User: How does this starting nanobody sit on its target, a bacterial fluoroacetyl-CoA-specific thioesterase-like domain-containing protein?

Target: MLKEGMSLTLEKIVNENETAAKIASGALNVFATPILIAFMENASFELVQKELPAGETTVGISVDIKHLKANLVGDKIKCVSVLEKIDGKKLDFSVKVYHGDTLVGEGKHGRFIVNEEKFLSKLKG

Starting binder: QLQLVESGGGLVQAGGSMRLSCAASRNIGNYSMGWHRQAPGKQRELVAKIRFYFMQYADSVKGRFTISRDNTKNTVYLQMNSLKVEDTAVYYCAAELPTSKETYWGQGTQVTVSS

Predicted complex (target, then binder):
């Protein structure tokens, strides 16, 4: 059952395929901002997905974050996602990413609960 | 029906290394892929899982095992280093869609670590 205040911490090591140079979001061999965002989304998604019944999931609807520090391939980072607010099917998260004790990125993320079949059928028209 | 076939298991001495492979019958891009293991008389436990850029590991294997995937071959790998007798188990490849709550399993491959 979803509850405000639920949290999840995920860890990962920065992979060589996750740099700005590799994904063309920048020129340097540093952890890419789009991948930092993907990590934050993944933590928020995973936090709530296990509490949803079969056939339900969430889709991302907003991202408002700052990327404060760079990371190199091989750095161990962790993301803390907290479910801050439940408003019907809308879920608001706070997200923070750390390298050791150093805050690397932080912000807010919004997701919306959908039924997979219904959501996709409306798009297919 | 997604089918998974594991290979690469066998007998290895403690401290050694082994690489397991899991070939999928079709594109695995949207699945959460993983390796689980089951030792005799014990429950099946998660070892590692991967989805896109994100890998998770059981505490007992962190720093020793690495999960990876090759999208062009629809194959997932488990590189196992610094093997211990305690790692002896049947290793199963698993695939899961987030919404289905169902897991597809391979038939398993035996890994035996001798002292």
């Amino acid at each position: 059952m979803l509850k405000e205040g639920m949290s999840l911490t995920l860890e990962k090591i920065v992979n060589e395929n996750e740099t700005a140079a590799k994904i063309a979001s920048g020129a340097l061999n540093v952890f890419a901002t789009p991948i930092l965002i993907a990590f934050m989304e993944n933590a928020s998604f995973e936090l709530v997905q296990k509490e949803l019944p079969a056939g339900e999931t969430t889709v991302g609807i907003s991202v408002d974050i700052k990327h404060l520090k760079a990371n190199l391939v091989g750095d161990k980072i962790k993301c803390v996602s907290v479910l801050e607010k439940i408003d019907g099917k809308k879920l608001d998260f706070s997200v923070k990413v750390y390298h050791g004790d150093t805050l690397v990125g932080e912000g807010k993320h919004g997701r919306f609960i959908v039924n997979e079949e219904k959501f996709l059928s409306k798009l297919k028209g | 029906q997604l089918q998974l076939v594991e290979s690469g298991g066998g007998l290895v001495q403690a401290g050694g290394s082994m690489r397991l492979s899991c070939a999928a019958s079709r594109n695995i891009g949207n699945y959460s892929m993983g390796w689980h293991r089951q030792a005799p008389g014990k429950q099946r436990e998660l070892v590692a899982k991967i989805r896109f850029y994100f890998m998770q590991y059981a505490d007992s294997v962190k720093g020793r095992f690495t999960i990876s995937r090759d999208n062009t071959k629809n194959t997932v790998y488990l590189q196992m280093n610094s093997l211990k007798v305690e790692d002896t188990a049947v290793y199963y490849c698993a695939a899961e869609l987030p919404t289905s709550k169902e897991t597809y399993w391979g038939q398993g491959t035996q890994v035996t670590v001798s002292s």

Expert: All structures and binding outcomes here are computed, not measured. Numbering is sequential along each chain, without an antibody scheme.

In the binder's CDR2 loop, Y53 rests against target E18, F54 against target K12, A38, F39 and N42, and Q56 against target L10. Framework K62 forms a salt bridge with target E11.

In CDR3, P98 lies against target F45 and Q49, with a backbone hydrogen bond to the latter. Binder T99 bonds backbone to backbone with target G55, contacts T57 and hydrogen-bonds to E116. Binder K101 hydrogen-bonds to the target backbone at Q49 and L52 and leans on A54.

User: What would you expect F54Y with T99V to do to binding?

Expert: Probably strengthen it, so this variant becomes the incumbent, the design to build on. The pose shifts, and binder Y54 meets target L8, L10 and E46 instead of the phenylalanine's partners. Binder V99 loses threonine's hydrogen bond to target E116 but, being similarly shaped, retains the packing and backbone bond, adding target E56.

Binder R51 gains a salt bridge to target E46, while binder F52 and Y53 reach target N42 and K12, respectively. Packing is lost between binder Y53 and target E18, and around binder P98. Neither mutation can be credited alone.

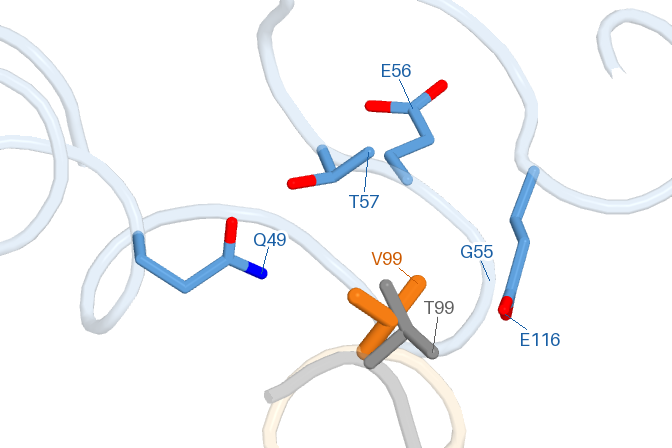
T99V near target G55, T57 and E116, with the old side chain gray, the new one orange and target residues blue. The close-ups each come from a single predicted structure, whose polar contacts are dashed; the text follows the consensus of the predictions, so the two can differ.

User: What happens to binding in the Y54D variant?

Expert: It likely drops sharply. The tyrosine lies against target L8, L10 and E46, whereas the variant cannot be placed reliably. A short, negative aspartate presumably covers the leucines poorly and repels the glutamate.

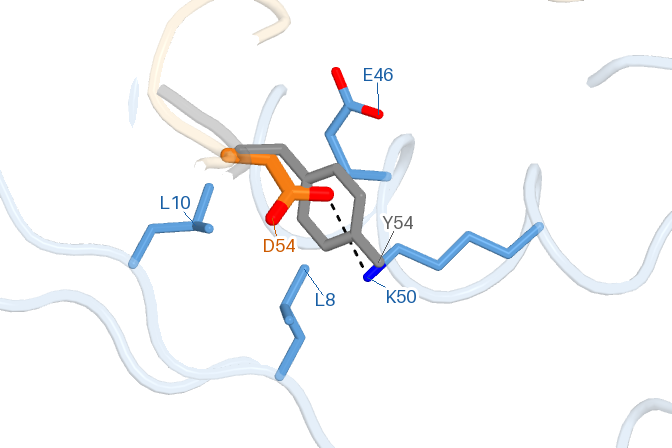
Y54D with target L8, L10, E46 and K50.

User: Is Y54I an upgrade?

Expert: No, a predicted downgrade. The pose shifts, and isoleucine keeps target L10 but trades L8 and E46 for K12, F39 and N42. Binder M55, Q56 and Y57 gain contacts along target L10 and E11, while the R51 salt bridge and some F52 and Y53 packing disappear. A branched aliphatic side chain may fill this surface less well than a broad ring.

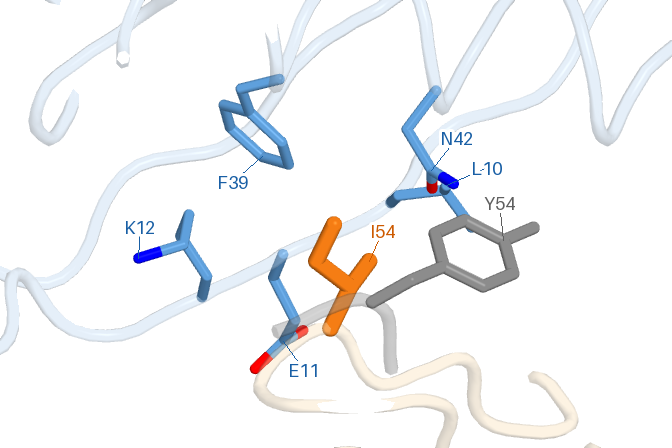
Y54I with target L10, K12, F39 and N42, the old binder overlaid on the new pose.

User: Rank Y54L plus V99Q against the incumbent: which binds more strongly?

Expert: The incumbent, by a wide predicted margin. The variant has no dependable pose. Leucine removes the ring beside target L8 and L10, and glutamine puts a longer, polar chain where valine fits against target G55, E56, T57 and E116. Either could be responsible.

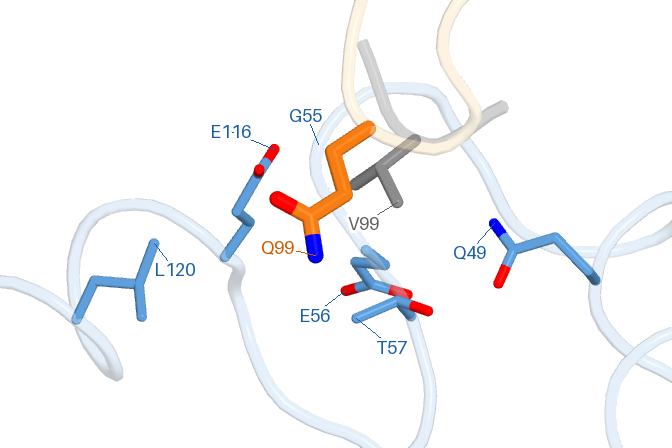
V99Q overlaid on the earlier pose, with target G55, E56, T57 and E116.

User: How would you expect F52L with P98N to affect binding, if at all?

Expert: Probably weaken it greatly. In the incumbent, binder F52 contacts target N42, and binder P98 makes a backbone hydrogen bond to target Q49. The variant's placement is uncertain. Losing proline's rigidity may loosen CDR3, but this trial cannot separate the mutations.

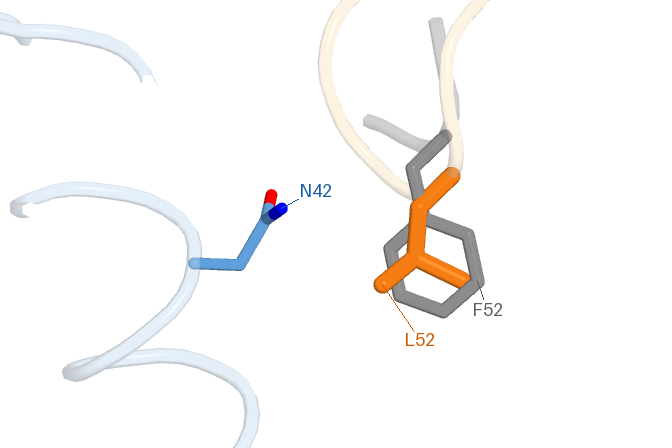
F52L beside target N42.

User: What happens to binding with F52H?

Expert: It likely stays put, and the incumbent stands. Histidine only grazes target N42, where phenylalanine rests more fully, suggesting that this contact contributes little.

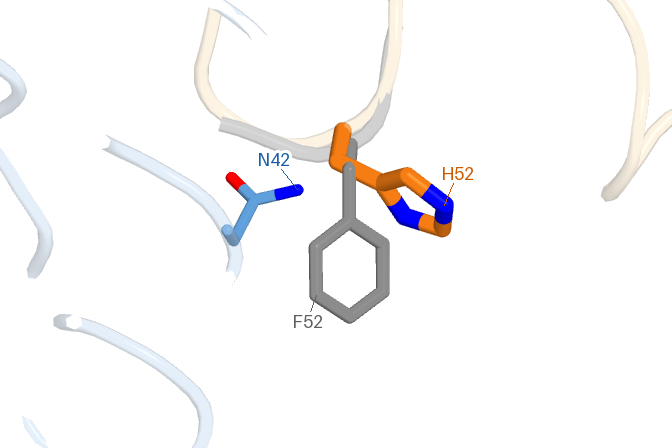
F52H beside target N42.

User: Is Y53F an upgrade?

Expert: No, more of a predicted sidegrade, so Y53 stays. The tyrosine contacts target K12, F39 and N42 and hydrogen-bonds to E18. Phenylalanine lacks the hydroxyl and loses that bond, but adds target A38 and a backbone hydrogen bond to N42, while binder F52 lets go of that asparagine. The gains and losses may cancel.

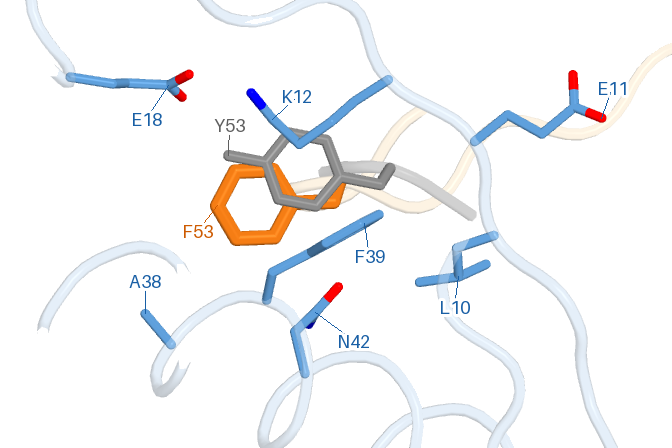
Y53F with target K12, E18, A38, F39 and N42.

User: Which binds more strongly, Y53M plus Q56Y or the incumbent?

Expert: The variant is predicted to be stronger, and both mutations carry forward. Binder M53 gives up the tyrosine's packing and its bond to target E18, merely brushing E11, K12, I13 and N15. Binder Y56 lies against target L8 and L10, where the incumbent's glutamine has no lasting contact.

The pose shifts too: binder Y54 moves from target L10 and E46 to K12, F39 and N42, and binder F52 leaves target N42. Covering the leucines with a ring plausibly helps, though neither mutation is tested alone.

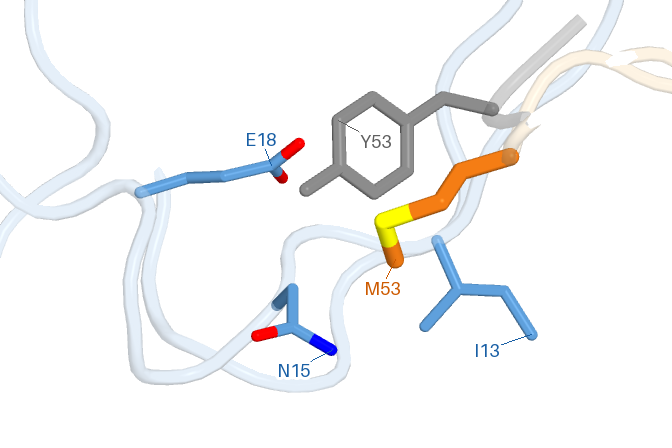
Y53M with target I13, N15 and E18, the old binder overlaid on the new pose.

User: What would you expect from P98L?

Expert: Probably much weaker binding. Proline makes a backbone hydrogen bond to target Q49, and with leucine no trustworthy pose emerges. Proline's ring may hold CDR3 in shape, which would also fit the trial containing P98N.

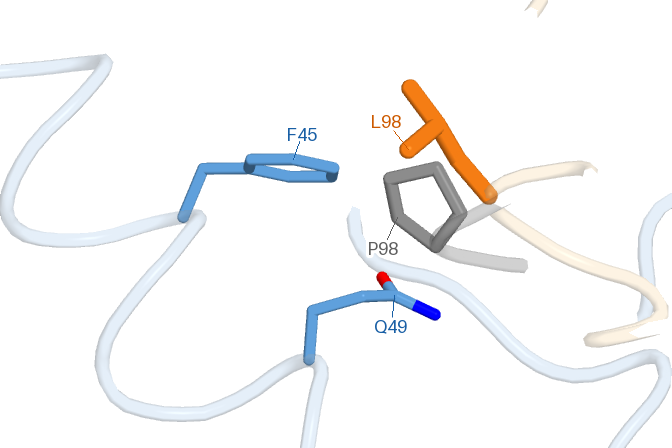
P98L with target F45 and Q49.

User: What happens to binding with Y54E and S100D?

Expert: It likely falls steeply, leaving the pose unresolved. Glutamate replaces the ring that sits against target K12, F39 and N42, and aspartate replaces a serine that skims target A54 and G55. Burying a charge beside target F39 could be costly, although S100D may contribute.

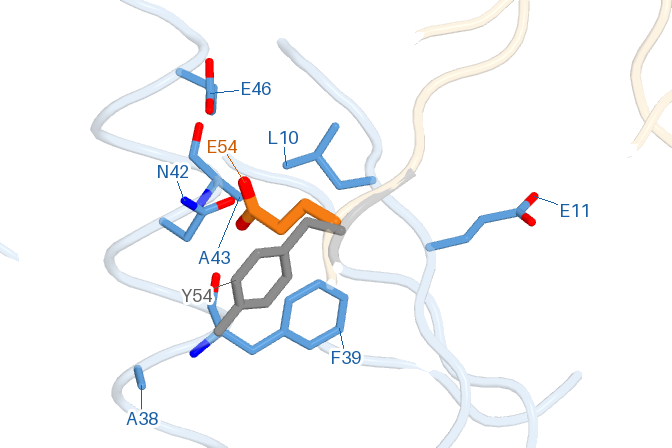
Y54E overlaid on the earlier pose, with target L10, A38, F39 and N42.

User: Is Y54R with S100H an upgrade?

Expert: No, a large predicted downgrade, without a reliable pose. Arginine would replace the ring's packing with a positive charge near target K12, and histidine adds bulk near target A54 and G55. Loss of the tyrosine could explain why both charges fare poorly, but binder position 100 changes each time too.

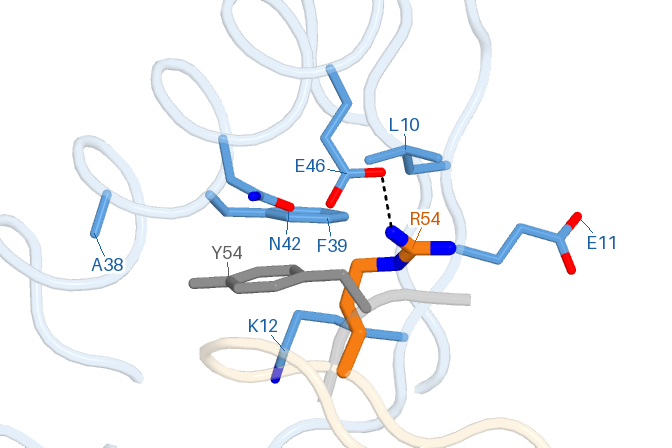
Y54R with target K12, F39, N42 and E46.

User: How does M53Q rank against the incumbent?

Expert: The variant appears far stronger in the predictions and becomes the incumbent. Where methionine makes only glancing contact, glutamine settles against target K12 and hydrogen-bonds to E18. Binder M55 also gains packing against target E11 and K12. An amide that can donate hydrogen bonds probably suits this charged patch better than methionine does. That bond seems dispensable in Y53F, so its value may depend on the pose.

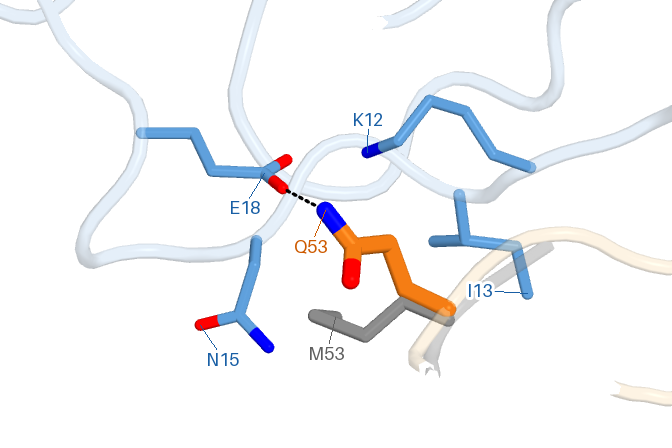
M53Q with target K12, I13, N15 and E18.

User: What would you expect K101F to do to binding?

Expert: Probably weaken it severely. Lysine hydrogen-bonds to the target backbone at Q49 and L52 and rests against A54. The variant has no credible placement, plausibly because a phenyl ring cannot donate hydrogen bonds to those carbonyls.

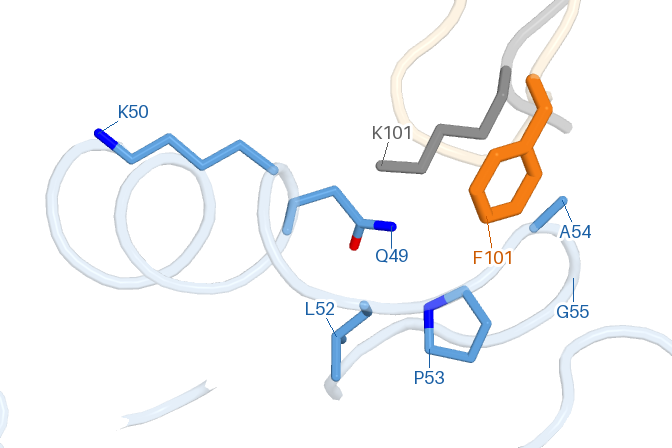
K101F overlaid on the earlier pose, with target Q49, L52 and A54.

User: What happens when R51K and M55I come together?

Expert: Binding likely goes far down, and the pose becomes uncertain. In the incumbent, binder R51 pairs with target E46, while binder M55 bonds backbone to backbone with target E11 and lies along E11 and K12. Lysine keeps the charge but has less reach, and isoleucine branches close to the backbone. Either change might spoil the fit.

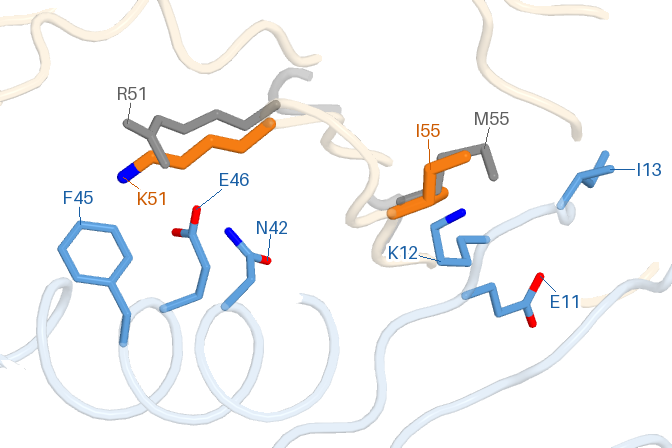
M55I and R51K overlaid on the earlier pose, with target E11, K12 and E46.

User: Is Y54H with S100W an upgrade?

Expert: No, a steep predicted downgrade with no settled pose. Histidine offers target K12, F39 and N42 a smaller, more polar ring than tyrosine, and tryptophan may crowd target A54 and G55, which serine only skims. Their shares of the loss are unknown.

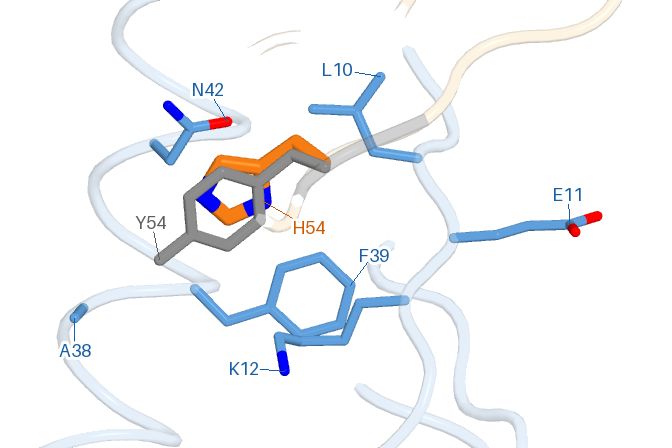
Y54H overlaid on the earlier pose, with target K12, F39 and N42.

User: Rank K101V against the incumbent.

Expert: The incumbent is predicted to bind far more strongly. The variant cannot be positioned with confidence, and valine has no amine to offer the target backbone at Q49 and L52. With both small and large hydrophobic replacements faring poorly, lysine's hydrogen bonds seem important.

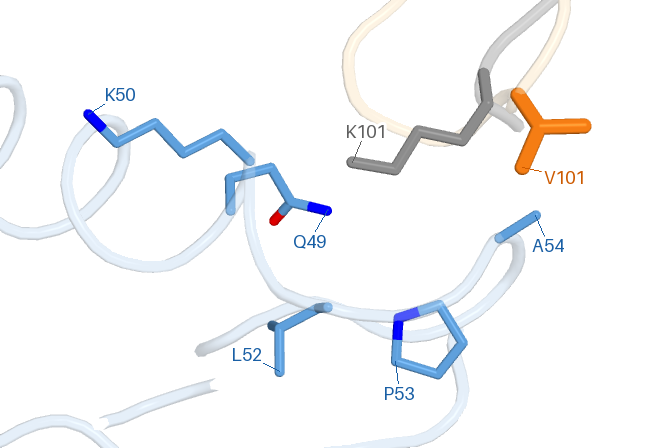
K101V overlaid on the earlier pose, with target Q49, L52 and A54.

User: What would you expect K49R to do, if anything?

Expert: Probably nothing much, so the incumbent stays. Binder K49 scarcely reaches target E46. Arginine forms a salt bridge with it but also approaches the positive target K50, so attraction and repulsion may offset each other.

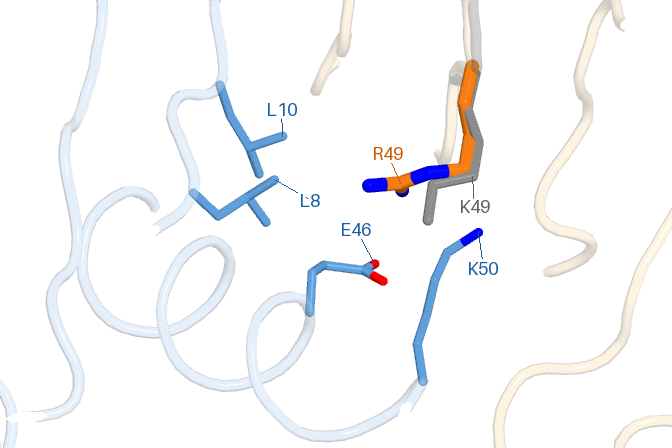
K49R with target L8, L10, E46 and K50.

User: Which design is best overall, and what does this target want from a binder?

Expert: The best carries Y53Q, F54Y, Q56Y and T99V. It is predicted to bind far better than the start, with a confidently modelled interface.

Final binder: QLQLVESGGGLVQAGGSMRLSCAASRNIGNYSMGWHRQAPGKQRELVAKIRFQYMYYADSVKGRFTISRDNTKNTVYLQMNSLKVEDTAVYYCAAELPVSKETYWGQGTQVTVSS

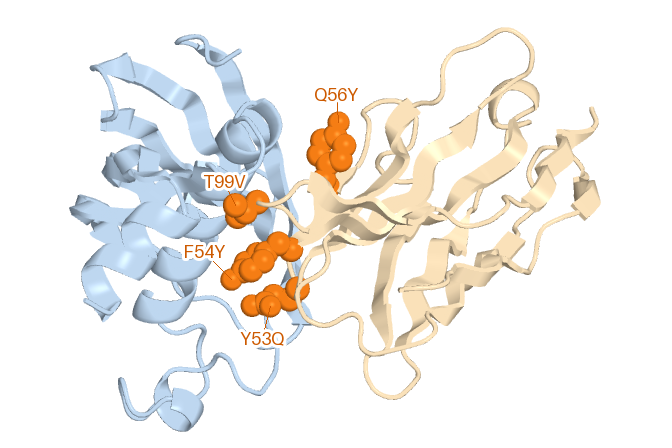
The whole final complex, with the target pale blue, the binder pale orange and side chains that differ from the start as orange spheres.

In the binder's CDR2, the predictions favor a polar glutamine at 53 for target K12 and E18, and tyrosine at 54 against target K12, F39 and N42. The favored design also has an aromatic Y56 on target L8, a positive R51 paired with target E46, and an unbranched M55 along target E11 and K12, though none of these is tested alone. Binder Y57 adds contact with target E11.

In CDR3, they favor a rigid proline at 98 by target F45 and Q49, a compact residue such as valine at 99 with its backbone bonded to target G55, and lysine at 101 donating hydrogen bonds to the target backbone.

Histidine at binder 52 and arginine at binder 49 look tolerated but bring no gain. The predictions argue against charged or aliphatic residues at binder 54, replacing P98, and hydrophobic residues at 101. Keeping S100 is the cautious choice, since its replacements appear only alongside changes at 54.